An exposed run of strands and loops poses a chemical problem: a binder must cover scattered nonpolar side chains while accommodating the charges and backbone groups between them. Here that surface belongs to a bacterial Cupin 2 conserved barrel domain-containing protein, and its partner is a helical minibinder of 88 residues. All structures and binding effects are computed, not measured.

Target sequence: MIEQIYELSTRDEKVIEKIIQDENIHYNHMILRKNDDLPEHYSNSTVYMTVVRGMLSIGLNDQIVRQYDRGTLLKIPKNTKMNVKNLSDNVLELIVVKSPAPSK

Starting binder: SDKEKLAAMMKAVKAMFKELSFFEKKAPGPALKAPQALLRTNLKILRKKIEKGEVKKAEAYLKEVVPLAAKVFSDSMEYLRTGKVKNQ

Modelled complex:
Amino acid sequence: MIEQIYELSTRDEKVIEKIIQDENIHYNHMILRKNDDLPEHYSNSTVYMTVVRGMLSIGLNDQIVRQYDRGTLLKIPKNTKMNVKNLSDNVLELIVVKSPAPSK
Amino acid sequence: SDKEKLAAMMKAVKAMFKELSFFEKKAPGPALKAPQALLRTNLKILRKKIEKGEVKKAEAYLKEVVPLAAKVFSDSMEYLRTGKVKNQ
């Protein structure tokens, strides 16, 4: 079969899934409940973050924390300090792609 | 002076916290919870910068917080005037 098929979790529980980790990209799927967050870290590639549903609250470097609704795509440069949290009552679902694939 | 600037910023932050607390109680609409929580998060960060004496960083942060606060308070006031209040 030409296509490779991946299933994303549909559960409303905190999940961080590494869907694809090949030589070209890292493709991640994340579900965060109210008050869930991700560990603070620096991006090691350009990050393409899509808000699939819910409301993203995100701090980037020294900027104020901003919120982004469903249907927003953020392009975040390499070496950006990132703090992601769900401050909403609704589940936050993200697709997070890193390209080029982070190297060692 | 830097001390005068820090004191003025702290006074503004305390006023914004007080107004936010009022709206959190009186305008608890579902669509307002996330924006109100966002403002509270940013006010806490700003207060910490002021307490550390980081004048330039606090000034820059306050400049971004003020329009956020204005929108949150305006939206909360509109909800209070036009939204569904259980006692009406």

Each variant is made from, and compared with, the best design so far, called the incumbent. Replacements always refer to the binder.

## Variant 1

With p.Lys86Pro in place, the binder is predicted to bind about as well as before. Neither side chain keeps a target contact from this loop position, and the starting design remains the incumbent.

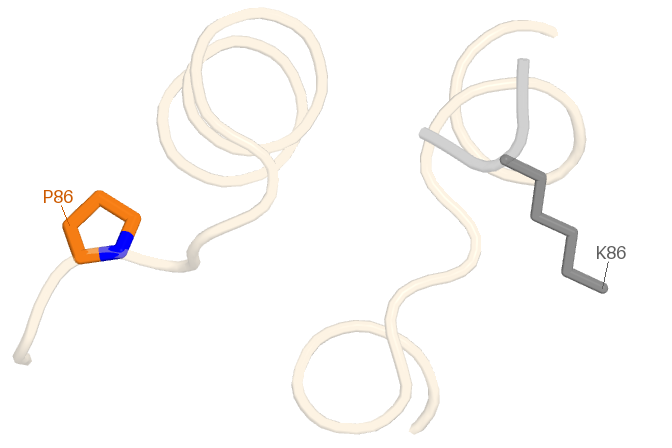
The site of p.Lys86Pro, old side chain gray and new orange; target residues, blue in close-ups, are too distant to appear. In every panel, a dashed line is a polar contact in that particular model; only those that persist from model to model count as bonds in the text.

## Variant 2

Introducing p.Glu64Asp raises predicted affinity. In helix 3, glutamate lies against target Ile64 and forms a salt bridge with target Arg66. The shorter aspartate keeps only the Ile64 contact, so the contacts do not explain the gain. Asp64 is carried forward.

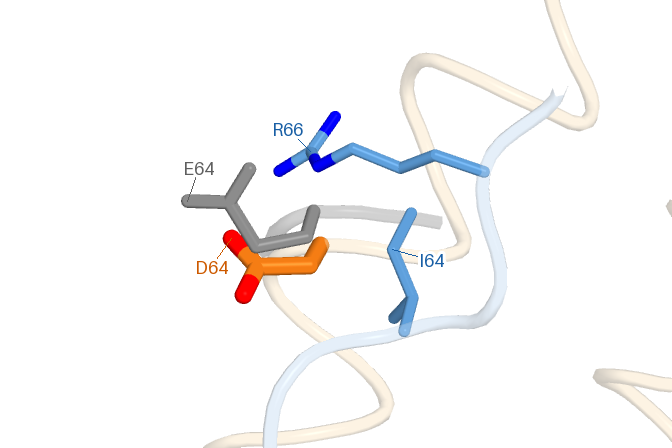
Replacement p.Glu64Asp with target Ile64 and Arg66.

## Variant 3

Modelling p.Ala37Lys, p.Leu38Pro and p.Leu68Ile together gives severely impaired binding. In helix 2, binder Ala37 meets target Leu87, while Leu38 spans target Val65, Arg66, Gln67 and Leu87. Binder Leu68 grazes target Ile64. The variant cannot be placed reliably. Proline may distort the helix, but its effect is not isolated.

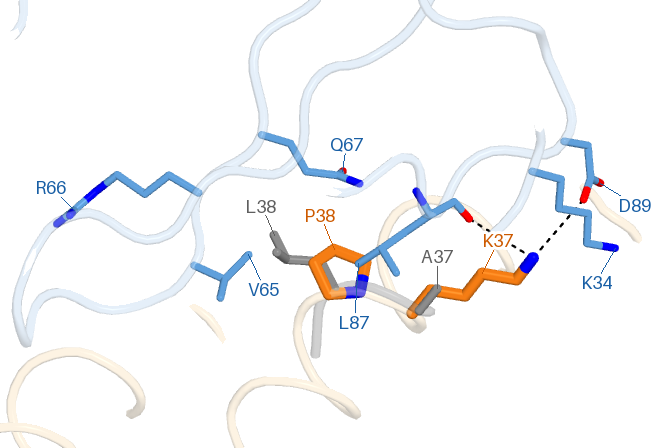
Replacements p.Leu38Pro and p.Ala37Lys with target Lys34, Val65, Arg66, Gln67, Leu87 and Asp89.

## Variant 4

For p.Val65Leu, predicted binding improves. Both side chains only brush target Ile64 from helix 3, leaving no clear explanation in the contacts. Leucine's greater preference for helices may contribute. This variant becomes the incumbent.

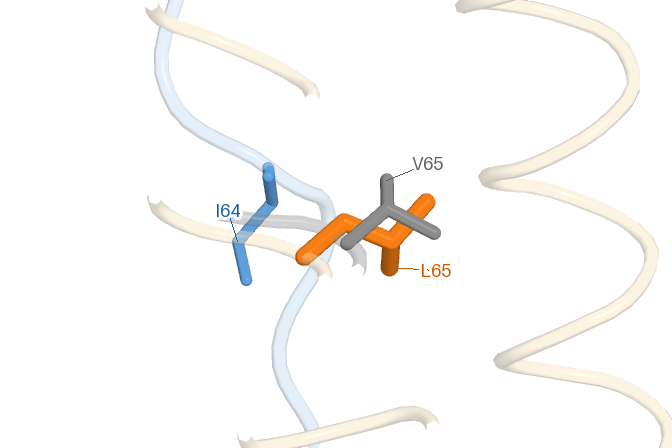
Replacement p.Val65Leu beside target Ile64.

## Variant 5

In the variant combining p.Ala34Asn, p.Leu38Tyr and p.Tyr61Leu, the modelled interaction is greatly weakened. Binder Ala34 normally touches target Ser88 and makes a backbone hydrogen bond to target Gln67; binder Tyr61 covers target Gln63 and Ile64. No dependable pose emerges. Tyrosine may be too bulky for the space Leu38 fills, though any of the three could contribute.

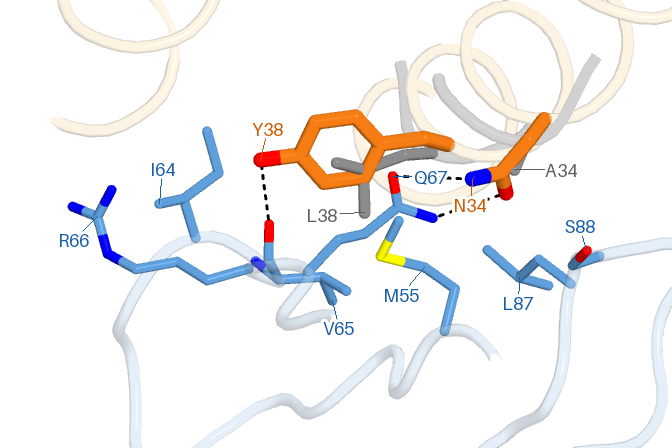
Replacements p.Leu38Tyr and p.Ala34Asn with target residues including Val65, Gln67, Leu87 and Ser88.

## Variant 6

Carrying p.Asn42Ile, the binder is expected to attach far less firmly. Asn42, in helix 2, rests on target Val65 and hydrogen-bonds to its backbone. An isoleucine side chain cannot make that bond, a likely reason for the loss, although the new pose is uncertain.

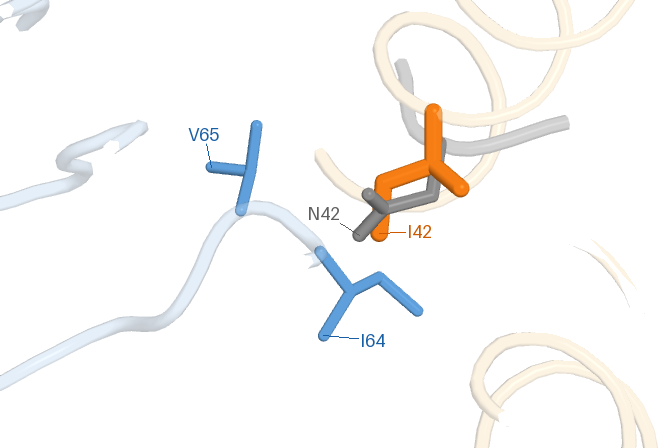
Replacement p.Asn42Ile with target Ile64 and Val65.

## Variant 7

With p.Glu78Asp in place, predicted binding is about the same. This helix 3 position keeps its charge and has no lasting target contact in either form. The incumbent stands.

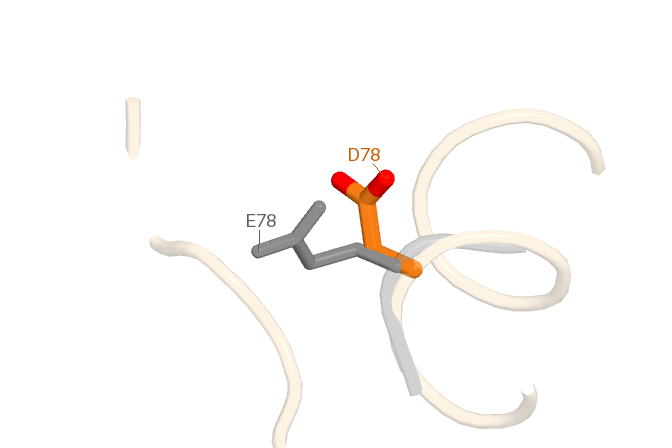
The site of p.Glu78Asp, with no target residue near enough to draw.

## Variant 8

Introducing p.Leu38Phe sharply lowers predicted affinity. Leucine fits against target Val65, Arg66, Gln67 and Leu87, whereas phenylalanine yields no trustworthy pose. Both are hydrophobic, so this single replacement suggests that size and shape matter here, with little room for a rigid ring.

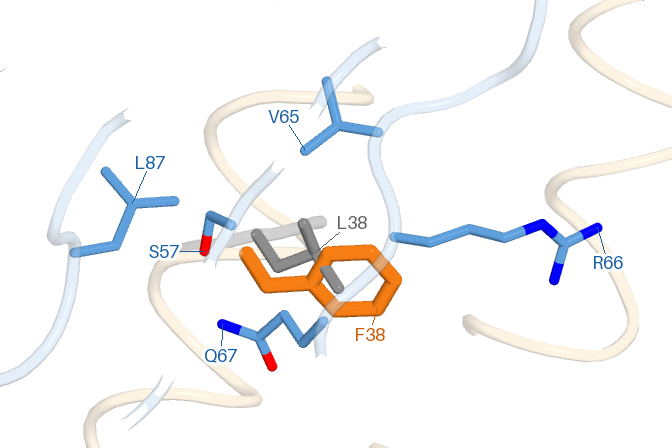
Replacement p.Leu38Phe among target Ser57, Val65, Arg66, Gln67 and Leu87.

## Variant 9

Modelling p.Leu65Phe gives impaired binding. The ring, like leucine, only skims target Ile64. That contact offers no explanation, but extra bulk might disturb the binder's own packing. Leu65 stays.

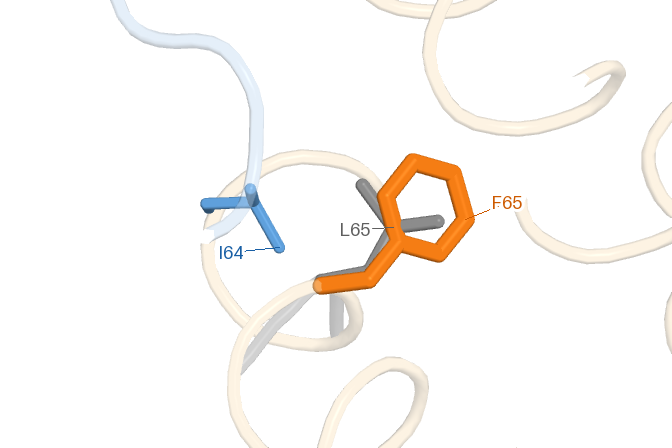
Replacement p.Leu65Phe beside target Ile64.

## Variant 10

For p.Tyr61Gln, predicted binding deteriorates. From helix 3, glutamine still meets target Ile64 and adds a hydrogen bond to the backbone of target Asp62, but loses tyrosine's contact with target Gln63. The broad aromatic surface appears to be worth more than the new bond.

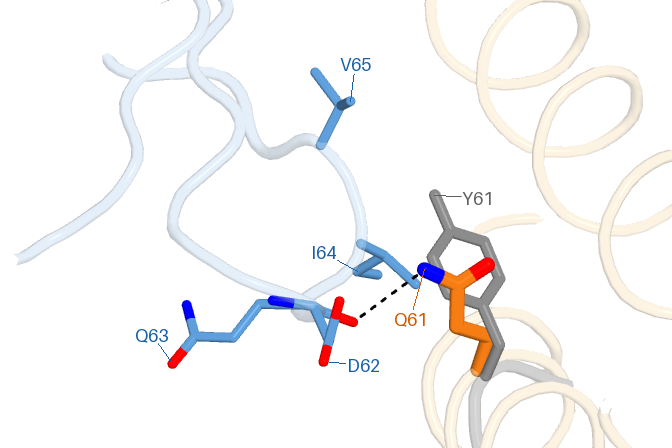
Replacement p.Tyr61Gln with target Asp62, Gln63, Ile64 and Val65.

## Variant 11

In the variant combining p.Glu19Thr, p.Pro35Trp and p.Lys86Pro, the modelled interaction is roughly preserved. Binder positions 19 and 86 make no steady contact before or after. In helix 2, Pro35 grazes target Gln67, and tryptophan extends that light touch to target Met55. The backbone hydrogen bond from binder Ala34 to target Gln67 disappears, perhaps offsetting any gain. The incumbent is unchanged.

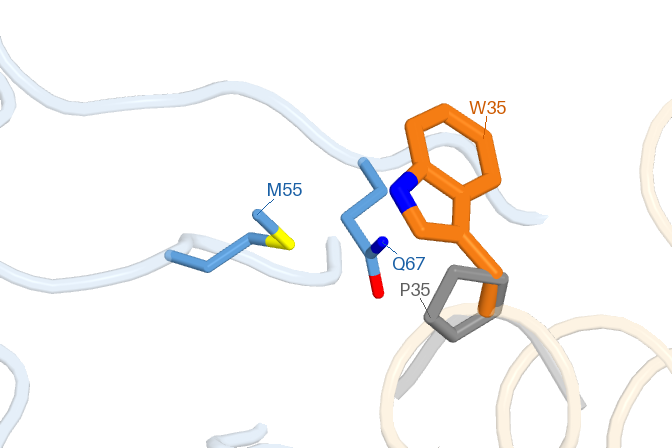
Replacement p.Pro35Trp with target Met55 and Gln67.

## Variant 12

Carrying p.Pro35Trp, p.Leu38Val and p.Ala60Pro, the binder is expected to attach more firmly. Trp35 now sits against target Met55 and Gln67. Val38 keeps target Val65, Gln67 and Leu87 but gives up Arg66, while position 60 in helix 3 still has no steady target contact.

The gain comes despite binder Ala34 losing its backbone hydrogen bond and binder Lys33 approaching the like charge of target Lys34. The smaller valine may let the indole ring settle closer than in variant 11, but no replacement can be credited alone. All three enter the incumbent.

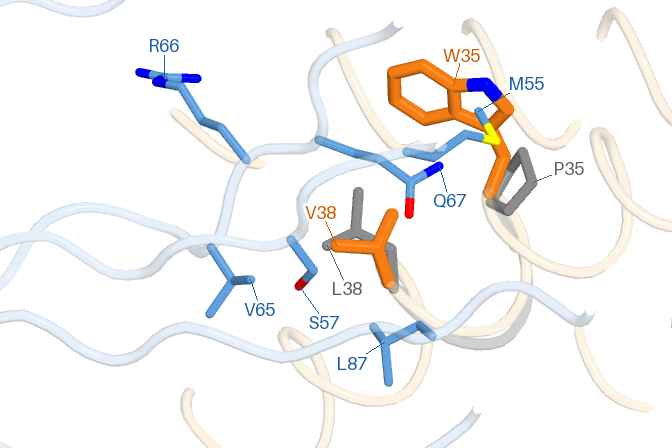
Replacements p.Leu38Val and p.Pro35Trp with target Met55, Ser57, Val65, Arg66, Gln67 and Leu87.

## Variant 13

With p.Pro30Tyr, p.Ala31Trp and p.Val38Leu in helix 2, the binder is predicted to bind worse. Pro30 lightly touches the target loop from Ser88 to Asn90; tyrosine lies against its Asp89 and Asn90 and hydrogen-bonds to the latter. Trp31 loses alanine's faint contact with target Met55, and Leu38 regains target Arg66. The added contacts do not explain the decline, and the three effects cannot be separated. None is kept.

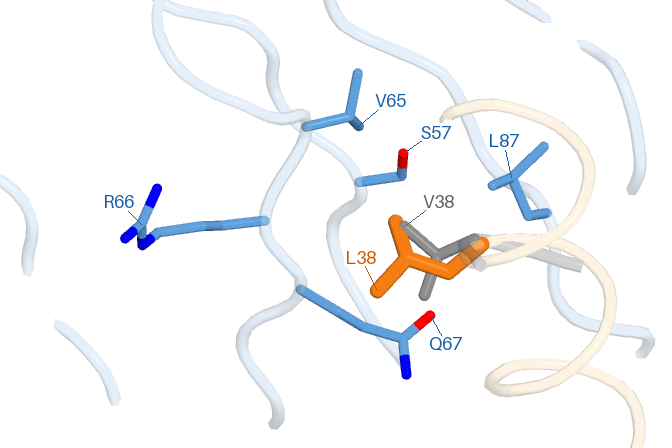
Replacement p.Val38Leu among target Ser57, Val65, Arg66, Gln67 and Leu87.

## Variant 14

Introducing p.Trp35His lowers predicted affinity. Histidine retains target Met55 but no longer covers target Gln67, and the return of binder Ala34's backbone hydrogen bond does not compensate. This suggests that, in the present background, a ring large enough to span both residues is useful.

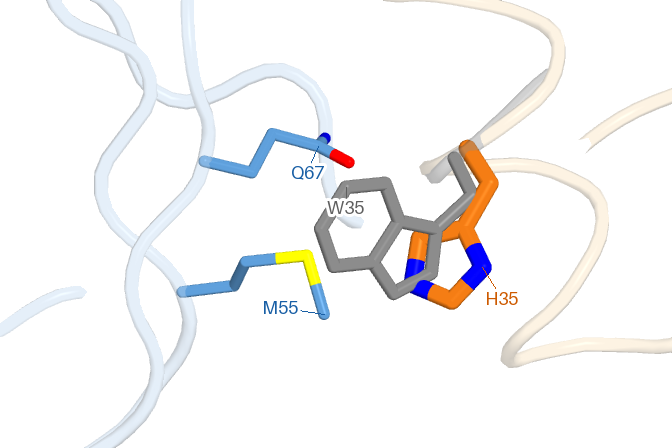
Replacement p.Trp35His with target Met55 and Gln67.

## Variant 15

Modelling p.Leu65Trp gives severely impaired binding. Tryptophan still makes only glancing contact with target Ile64, and neighbouring binder Asp64 loses its packing against that residue. Together with the phenylalanine result, this suggests that bulk beyond leucine increasingly disturbs the seating of helix 3.

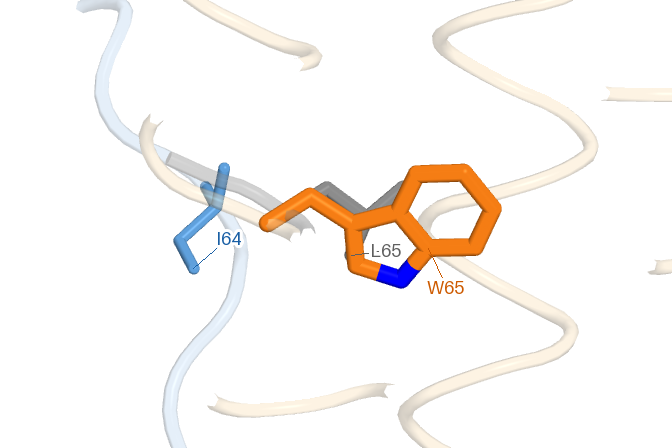
Replacement p.Leu65Trp beside target Ile64.

## Variant 16

For p.Ala34Asn, predicted binding deteriorates. Asparagine keeps alanine's contact with target Ser88 and adds a hydrogen bond to it. However, binder Trp35 loses its packing on target Met55, as does binder Val38 on target Leu87. The larger side chain may nudge helix 2 away from these nonpolar partners.

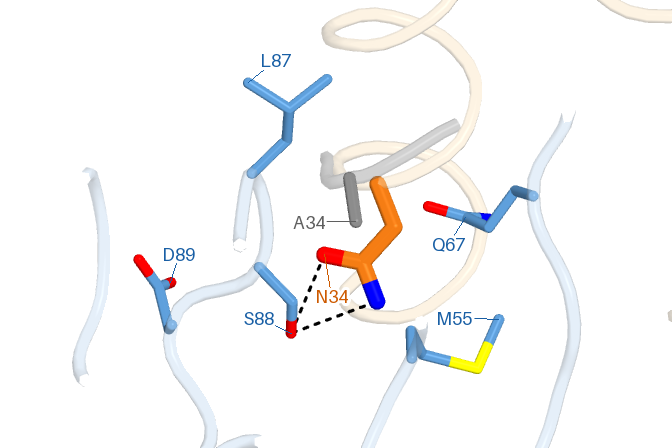
Replacement p.Ala34Asn with target Met55, Gln67, Leu87, Ser88 and Asp89.

## Final design

The best design is variant 12, which carries p.Pro35Trp, p.Leu38Val, p.Ala60Pro, p.Glu64Asp and p.Val65Leu. It is predicted to bind far better than the starting design, with a confidently modelled interface.

Final binder: SDKEKLAAMMKAVKAMFKELSFFEKKAPGPALKAWQAVLRTNLKILRKKIEKGEVKKAEPYLKDLVPLAAKVFSDSMEYLRTGKVKNQ

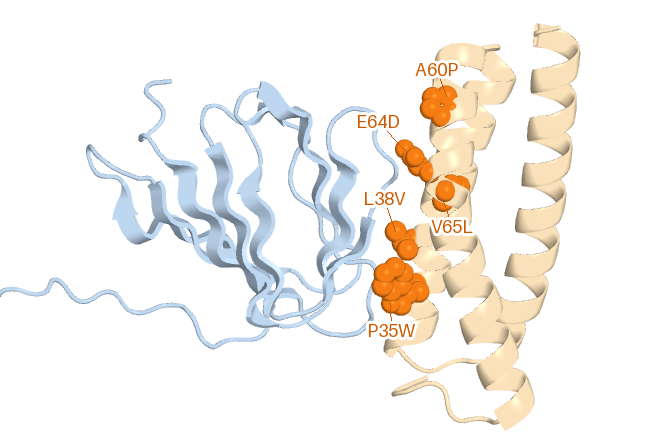
The final complex, target pale blue and binder pale orange, with side chains that differ from the start as orange spheres.

## What the target wants

The predictions favor a helix 2 that combines compact side chains with one broad ring: Ala34 against target Ser88, Ala37 against target Leu87, an aliphatic residue such as Val38 among target Val65, Gln67 and Leu87, and Trp35 across target Met55 and Gln67. Binder Asn42 supplies a hydrogen bond to the backbone of target Val65. Binder Lys33 pairs with target Asp89, though its contribution is untested.

On helix 3, they favor aromatic Tyr61 over target Gln63 and Ile64, the shorter acid at binder position 64, and leucine at binder position 65.

They disfavor aromatic rings at binder positions 38 and 65, isoleucine in place of Asn42, and a smaller ring in place of Trp35. At binder positions 34 and 61, a new hydrogen bond that costs existing packing lowers predicted affinity.